# Changing a nanobody's interface with an RTX toxin-activating acyltransferase

The target is an RTX toxin-activating lysine-acyltransferase from Gammaproteobacteria.

Target sequence: MNTIRVVCPSCFPDKDWSESEVLGSMVWLWHHDTLRQDATLPEIIGFLMPPIKLRQFILFYDSDRPIGYISWANFNATAESLYKKSHFNLLDNEQYWNCGDRTWIIDYFAPFGDYKKILNLSREMFPRSVVRFLKHKELQSKERTVFLYRGIDVSRAEMHSWDQKYPLGIE

Starting nanobody, numbered sequentially along the chain: QVQLVESGGGLVQPRGSLRLSCAASGFTGGPSRSSWYRQAPGKEREMVSTINVVLDRINYSDSVKGRFTISRDNAKNTVYLHMNSLKPEDTAVYYCNARQRRENPWGQGTQVTVSS

Folding the sequences together gives this model.
Amino acid sequence: MNTIRVVCPSCFPDKDWSESEVLGSMVWLWHHDTLRQDATLPEIIGFLMPPIKLRQFILFYDSDRPIGYISWANFNATAESLYKKSHFNLLDNEQYWNCGDRTWIIDYFAPFGDYKKILNLSREMFPRSVVRFLKHKELQSKERTVFLYRGIDVSRAEMHSWDQKYPLGIE
Amino acid sequence: QVQLVESGGGLVQPRGSLRLSCAASGFTGGPSRSSWYRQAPGKEREMVSTINVVLDRINYSDSVKGRFTISRDNAKNTVYLHMNSLKPEDTAVYYCNARQRRENPWGQGTQVTVSS
């Protein structure tokens, strides 16, 4: 069995990689999802290229096959408040992808069912990080629940302390 | 074959409320984009609201902002338009439109009449 391979320029700054190959793999993954396959090119580029150019992603492969990716933004308090409230769209607000210290998972996508595998690997790759994530997949949800996620070396108490240092989107 | 069926129109008094429904069938996994349009007699069809599920993006026309809300129930493949604070100028046939791949169907429309 082949080991899972990753492209993560922020984790491996000396390893060669290609923006066009990463984009191609991510678009190829989108094609396998019935909702995403109808996206227009401007939507695809506007959603995928900012994290690629900022090196704010992890792309996972099983052999030569892409299996999923995680992308994130680094929000300031303003961007966090906007993102939480509702239908805020990073496509129209590219300046917010990297504007602060509050890391949020923006996309977590594995169309073949490898969600748990890639998330577990990401916790090992960023063992000291704490991030936020909106628990949603439906726009009609009245309750957008913010979920905290922590690297493998972060205790629950440390995660709570981080959450208090960066109070969620009151402003 | 993909189909959209609107329902929920009717006669309502000014400042009243209605909820329109657009049930989608024949879409694999539901449409990626859904929209409400309206057309008053003698006028061009105009956009009321759009929802893009993939990008979590909603838009409203200026004439309905703050009064109308679009939402989607993925389990039922149904898009709703919640209309509040209705005005006589909201009187129109309301159409839903959806997109998936090469399919871009329209519903038959549902009449909304706000009595003056």
């Amino acid at each position: 069995m082949n080991t899972i391979r990753v492209v993560c320029p922020s984790c491996f700054p000396d390893k060669d990689w290609s923006e066009s190959e990463v984009l191609g793999s991510m678009v190829w993954l989108w094609h396998h999802d019935t909702l995403r396959q109808d996206a227009t090119l401007p939507e695809i580029i506007g959603f995928l290229m900012p994290p690629i150019k900022l090196r704010q992603f992890i792309l996972f492969y099983d052999s030569d096959r892409p299996i999923g990716y995680i992308s994130w933004a680094n929000f300031n308090a303003t961007a966090e408040s906007l993102y939480k409230k509702s239908h805020f769209n990073l496509l129209d607000n590219e300046q917010y992808w990297n504007c602060g210290d509050r890391t949020w998972i923006i996309d977590y996508f594995a169309p073949f069912g490898d969600y748990k595998k890639i998330l577990n690997l990401s916790r090992e790759m960023f063992p000291r990080s704490v991030v936020r994530f909106l628990k949603h997949k439906e726009l009609q949800s009245k309750e957008r629940t913010v979920f905290l996620y922590r690297g493998i070396d972060v205790s629950r108490a440390e995660m709570h302390s981080w959450d208090q240092k960066y109070p969620l989107g009151i402003e | 074959q993909v189909q959209l069926v609107e329902s929920g129109g009717g006669l309502v008094q000014p400042r009243g409320s209605l909820r329109l429904s657009c049930a989608a069938s024949g879409f694999t996994g539901g449409p990626s984009r859904s929209s409400w349009y309206r057309q008053a007699p003698g006028k061009e069809r105009e956009m009321v609201s759009t929802i893009n599920v993939v990008l979590d993006r909603i838009n409203y026309s200026d004439s309905v902002k703050g009064r109308f809300t679009i939402s989607r129930d993925n389990a039922k493949n149904t898009v709703y338009l919640h209309m509040n604070s209705l005005k006589p100028e909201d009187t129109a046939v309301y159409y839903c439109n959806a997109r998936q791949r090469r399919e871009n169907p329209w519903g038959q429309g549902t009449q909304v009449t706000v009595s003056s």

All structures and binding outcomes here are computed predictions, not measurements.

## Step 1: G29P/R99N

The nanobody changes G29P/R99N, in CDR1 and CDR3 respectively, are predicted to weaken binding. Proline restricts a backbone that glycine leaves flexible, and asparagine removes a positive charge. Neither the starting nanobody nor this variant can be placed reliably on the target, so contacts cannot explain the result. The starting sequence remains the working design.

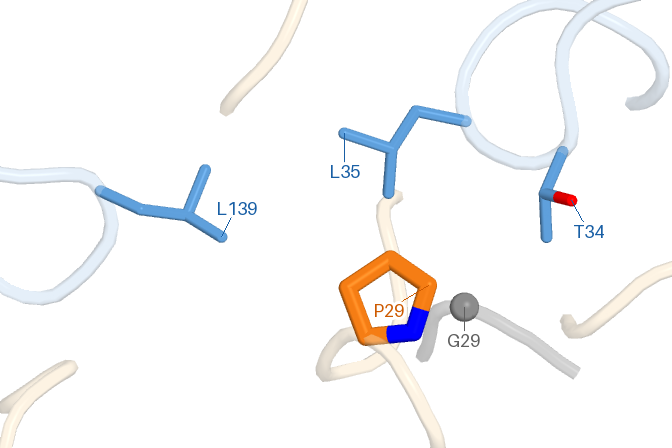
G29P with target T34, L35 and L139; close-ups show the old side chain in gray, the new one in orange and target residues in blue. The close-ups each come from a single predicted structure, whose polar contacts are dashed; only those that persist from model to model count as bonds in the text.

## Step 2: I51M/L55A

The CDR2 pair I51M/L55A ranks worse than the working design and is dropped. It exchanges a branched side chain for a flexible one at position 51 and cuts leucine back to a methyl group at 55. With the binding geometry still uncertain, neither change can be tied to a lost contact.

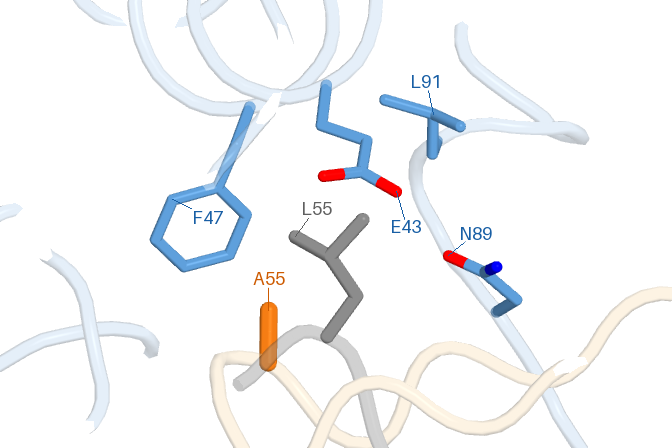
L55A with target E43, F47, N89 and L91.

## Step 3: L55V

L55V, alone in CDR2, is predicted to strengthen binding. The nanobody now has a well-defined position, in which V55 rests against target E43 and L91 while its backbone hydrogen-bonds to target N89. Valine is shorter than leucine and branches nearer the backbone, so it may supply nonpolar contact without crowding the site. L55V enters the working design.

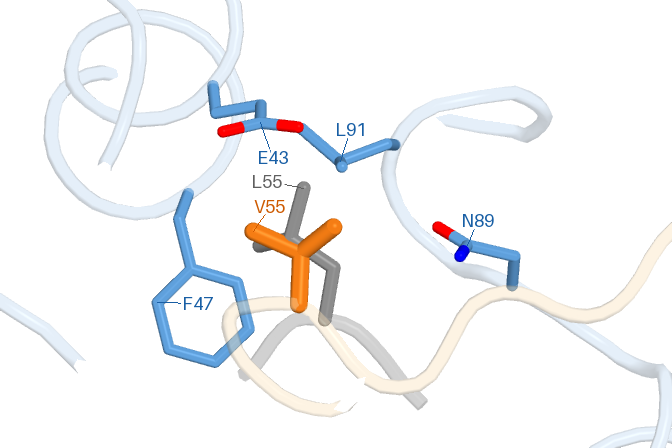
L55V with target E43, F47, N89 and L91.

## Step 4: S32V/V55E

With S32V/V55E, predicted affinity is lower. In the working design, S32 of CDR1 lies against target L35 and hydrogen-bonds to target D38. Valine cannot make that side-chain bond, and glutamate at 55 would bring a negative charge beside target E43. Either could explain why the variant's placement becomes uncertain. Neither is kept.

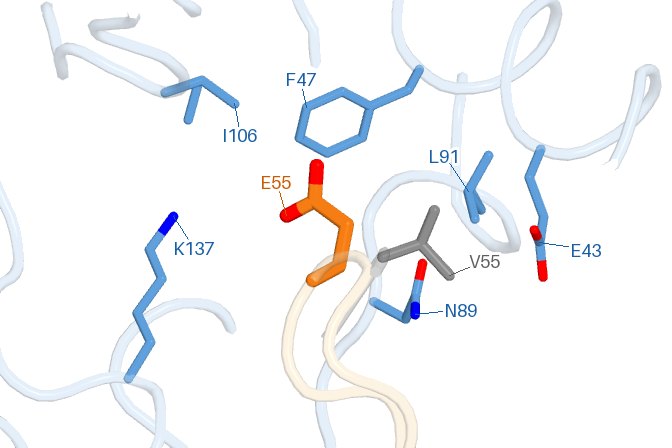
V55E, laid onto the earlier design's pose, with target residues including E43, F47, L91 and K137.

## Step 5: R33L/N52L

R33L/N52L is expected to hurt binding severely. R33 in CDR1 forms salt bridges with target D38 and E43 and a hydrogen bond to the D38 backbone, while N52 in CDR2 hydrogen-bonds to target E43. Leucine side chains can do none of this, and no reliable complex emerges. Depriving the acidic patch of polar partners is a likely cause, and the pair is discarded.

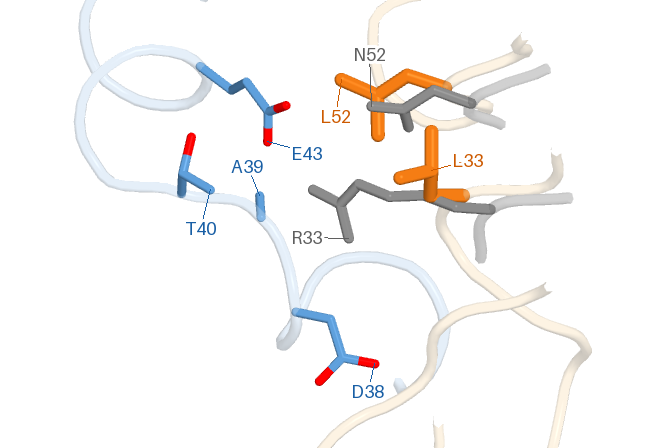
R33L/N52L with target D38, A39, T40 and E43.

## Step 6: P31V/S32L

The CDR1 pair P31V/S32L ranks far worse and is set aside. Beforehand, P31 only grazes target L35, while S32 contacts it and bonds to target D38; afterward, the interface is unresolved. Removing proline may loosen the loop, and leucine replaces a small hydrogen-bonding group with nonpolar bulk. These effects cannot be separated here.

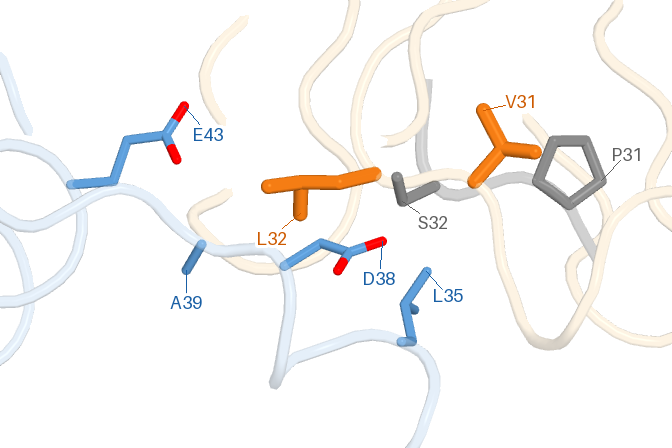
P31V/S32L with target L35, D38, A39 and E43.

## Step 7: S32L/V55K

The predicted effect of S32L/V55K is strongly negative, and the model no longer settles on a binding position. Leucine may crowd the space that S32 occupies beside target L35 and D38. Lysine might seem a good partner for target E43, but it also replaces the compact valine against target L91 with a long, charged chain. The working design stands.

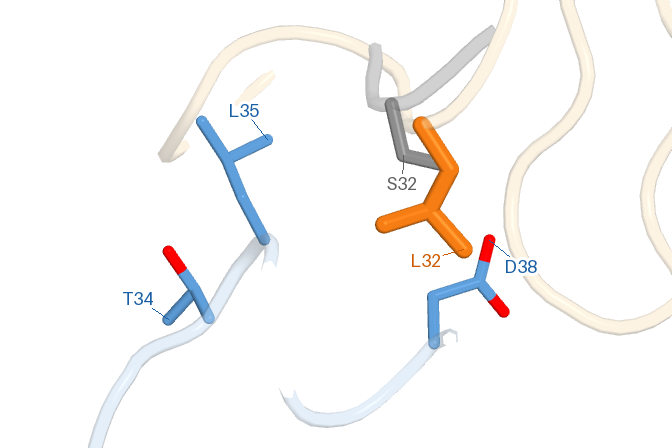
S32L, laid onto the earlier design's pose, with target T34, L35 and D38.

## Step 8: S32A/Q100R

S32A/Q100R leaves predicted affinity about the same and is not adopted. A32 keeps the contact with target L35 but loses the hydrogen bond to D38. In CDR3, R100 only skims the target, as Q100 does. Elsewhere, nanobody V54 trades target A39 for W30 and L35, and the bonds from V55 to target N89 and from R101 to target Q37 disappear.

Alanine's tolerance suggests that small size matters more at position 32 than the hydroxyl, although the other shifts could mask a cost.

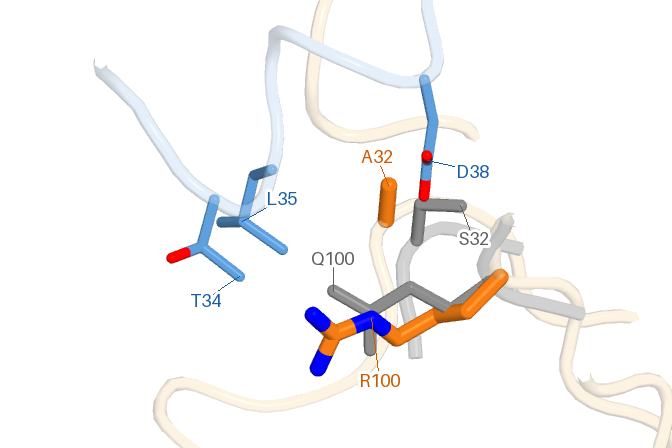
S32A/Q100R with target T34, L35 and D38.

## Step 9: N52S

N52S ranks about level with the working design. Serine hydrogen-bonds to target E43 just as asparagine does, so either short polar side chain appears adequate. New contacts from nanobody V54 to target W30 and from R101 to target Q37 bring no clear benefit, and the change is not taken up at this step.

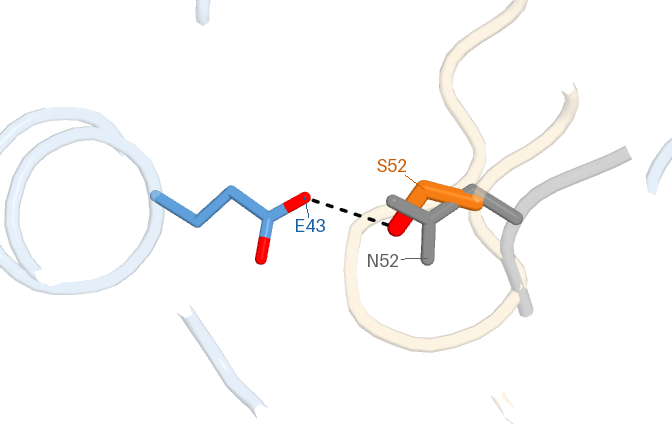
N52S with target E43.

## Step 10: R57M

The predicted effect of R57M in CDR2 is neutral. Arginine lies against target L91 and forms a salt bridge with D92, whereas methionine contacts target N89 and L91. Nanobody I51 gains contact with target L139, but V55 and D56 lose their backbone bonds to target N89. Added packing may offset the lost polar interactions. The working design is unchanged.

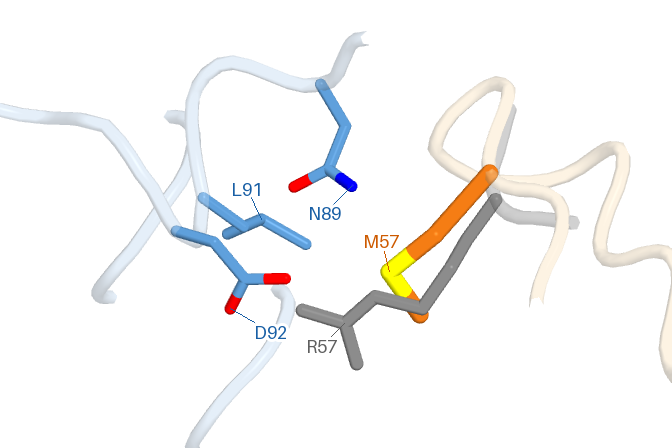
R57M with target N89, L91 and D92.

## Step 11: N52Y/V55I

N52Y/V55I is predicted to weaken binding greatly. Both original residues meet target E43, N52 through a hydrogen bond and V55 through packing, and both replacements are larger. An aromatic ring at 52 and an extra carbon at 55 may together overfill this region, though the variant's geometry is too uncertain to confirm a clash. The pair is dropped.

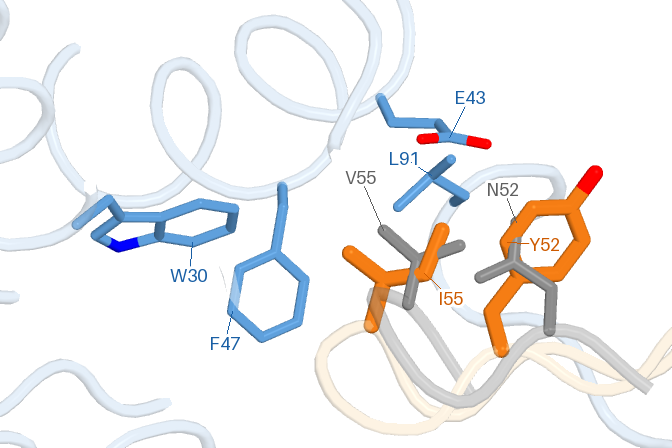
N52Y/V55I with target W30, E43, F47 and L91.

## Step 12: D56I

D56I in CDR2 is expected to neither help nor hurt. Aspartate contacts target K137, forms a salt bridge with R144 and bonds through its backbone to N89; isoleucine instead leans on target L139. Nanobody V55 gains target W30 and loses its backbone bond to N89, while I58 acquires such a bond. The loop seems to exchange one set of contacts for a comparable one, and D56 stays.

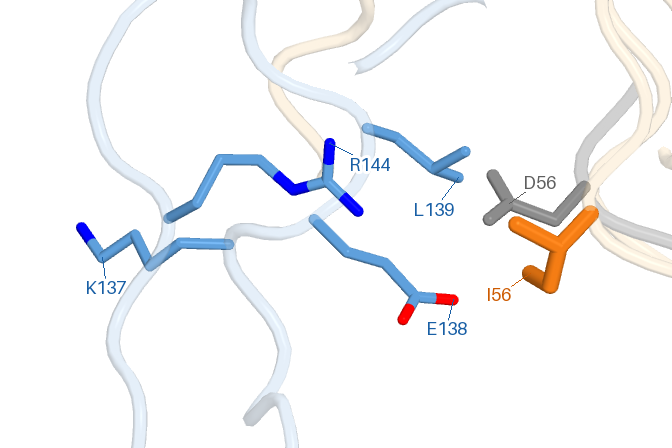
D56I with target K137, E138, L139 and R144.

## Step 13: R33H/N52S

R33H/N52S ranks far better and becomes the working design. H33 gives up arginine's salt bridges, instead lying against target E43 and hydrogen-bonding to it. S52 preserves its position's bond to the same glutamate. Nanobody R99 takes over from R33 in bonding to the backbone of target D38.

Since N52S alone is neutral in step 9, the gain probably depends on histidine, by itself or together with serine. Compact polar groups may fit around target E43 better than a long, charged chain.

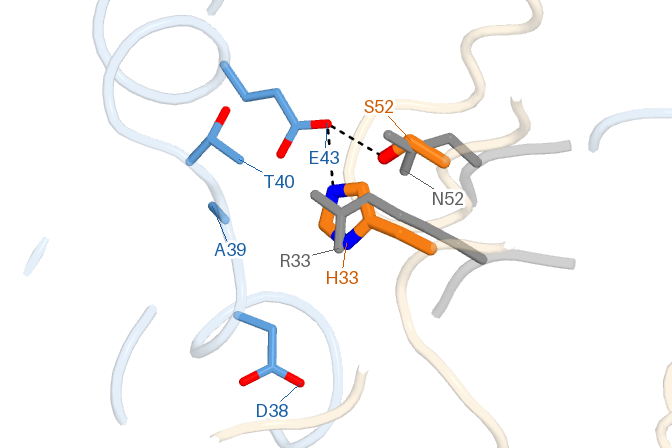
R33H/N52S with target D38, A39, T40 and E43.

## Step 14: V53I/V54E

With V53I/V54E in CDR2, predicted affinity is much lower, so the pair is rejected. In the working design, V53 sits against target L35 and V54 against target R36 and A39. The variant has no dependable placement. Burying a glutamate here may be costly despite the nearby arginine, but this step alone cannot apportion the loss.

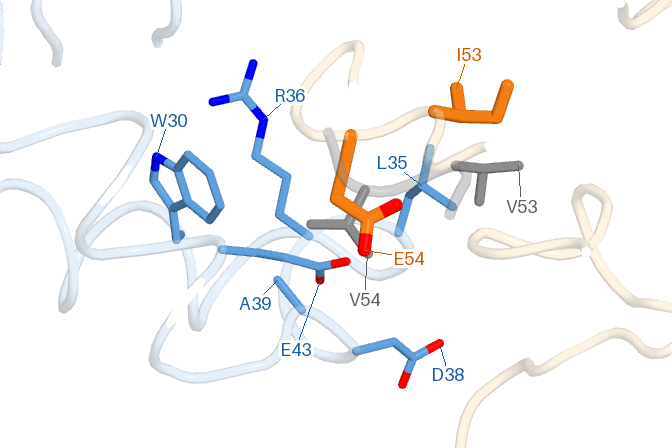
V53I/V54E with target residues including W30, L35, R36 and A39.

## Step 15: R101H

R101H in CDR3 makes little difference to predicted binding. Histidine loses arginine's hydrogen bond to target Q37, while the backbone bond to target D38 persists. The bond to Q37 therefore seems dispensable, which agrees with step 8. The working design retains R101.

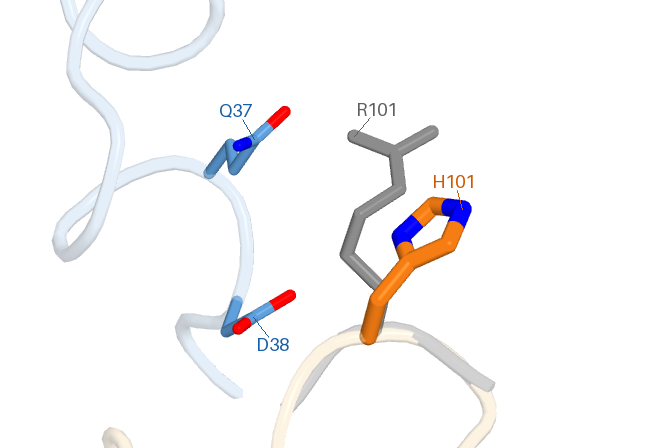
R101H with target Q37 and D38.

## Step 16: S52K/V54I

S52K/V54I is expected to hurt binding substantially and is not kept. Lysine could in principle pair with target E43, but may be too long for the place where serine bonds to it. Isoleucine also adds bulk where V54 meets target R36 and A39. Crowding at either position is plausible, although the resulting complex is too poorly defined to tell.

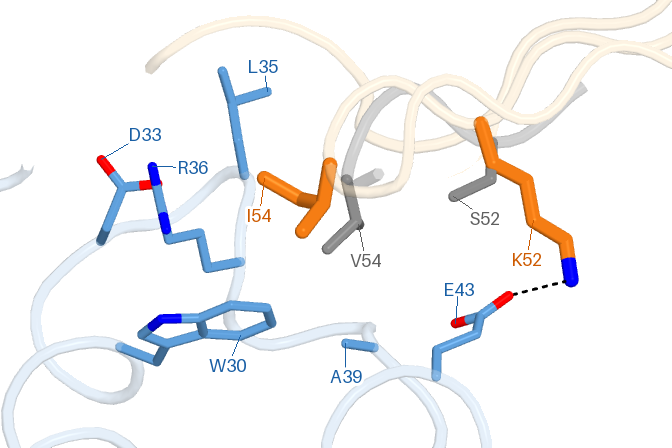
S52K/V54I with target residues including L35, R36, A39 and E43.

## Step 17: V53I/R57H

The predicted effect of V53I/R57H is positive, and both changes join the working design. I53 keeps the contact with target L35. H57 stays against target N89 and L91 and replaces the salt bridge to D92 with close contact and a hydrogen bond. Nearby, nanobody V54 gains packing against target L35, and V55 against target W30 and L91.

CDR2 appears to sit more snugly, but neither change can take sole credit. The tolerance of I53 here does point to V54E as the likelier problem in step 14.

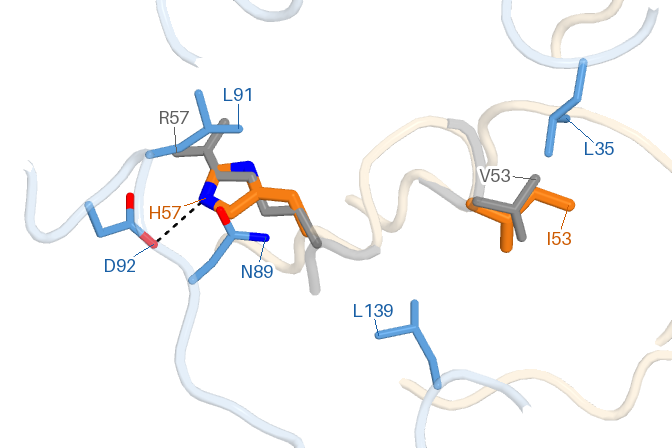
V53I/R57H with target L35, N89, L91, D92 and L139.

## Step 18: V54N

V54N is predicted to weaken binding sharply. Asparagine retains valine's contacts with target L35 and A39, adds R36 and hydrogen-bonds to the L35 backbone, so the contacts alone do not explain the loss. One possibility is that stripping water from an amide in these nonpolar surroundings costs more than the new bond repays. V54 stays.

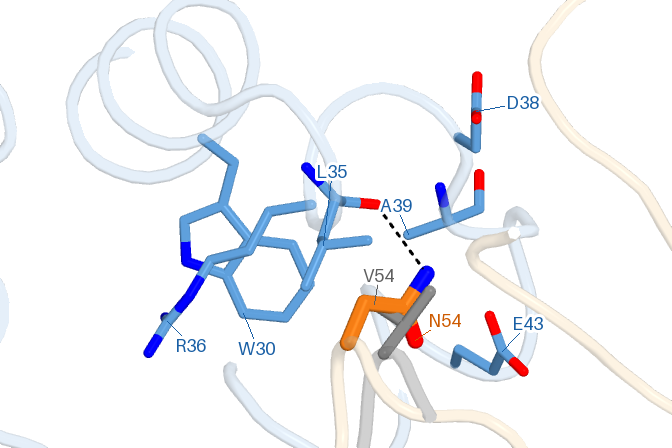
V54N with target residues including W30, L35, R36 and A39.

## What the target favors

The best design is the one from step 17. It carries R33H/N52S/V53I/L55V/R57H, ranks far better than the start and has a confidently modelled interface.

Final sequence: QVQLVESGGGLVQPRGSLRLSCAASGFTGGPSHSSWYRQAPGKEREMVSTISIVVDHINYSDSVKGRFTISRDNAKNTVYLHMNSLKPEDTAVYYCNARQRRENPWGQGTQVTVSS

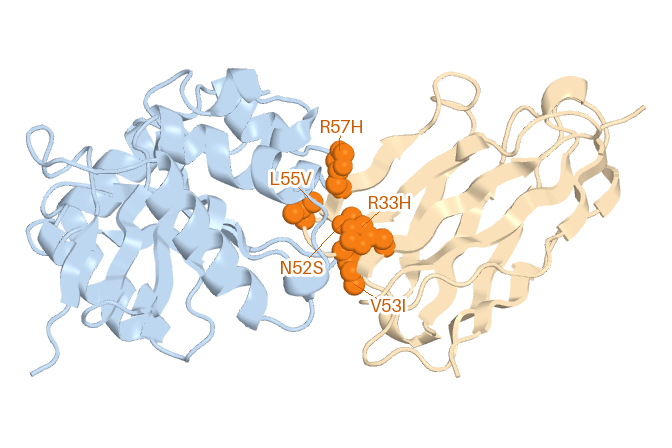
The final complex, with the target in pale blue, the nanobody in pale orange and side chains that differ from the start as orange spheres.

The predictions favor an interface centered on CDR2, with branched nonpolar side chains at nanobody positions 53 to 55. I53 and V54 cover target L35, with V54 also reaching A39, while V55 fits against target W30, E43, F47 and L91. Valine is the best-supported choice at both 54 and 55. Nanobody I51, D56 and I58 meet target L139, framework S71 meets target Q140, and the backbone at 55 and 56 bonds to target N89.

Opposite the target's acidic residues, the predictions favor compact hydrogen-bonding groups: nanobody H33 and S52 for target E43, H57 for D92, and S32 for D38, although alanine also seems tolerated at 32. Both histidines replace salt-bridging arginines as part of paired changes, which suggests that fit matters more here than opposite charge. CDR3 adds hydrogen bonds from R99 and R101 to target D38.

The clearest change to avoid is asparagine at nanobody position 54. With less certainty, because the evidence comes from pairs, the predictions also disfavor charge at 54 or 55, larger side chains at 32 or 52, and leucines in place of the polar partners of target E43.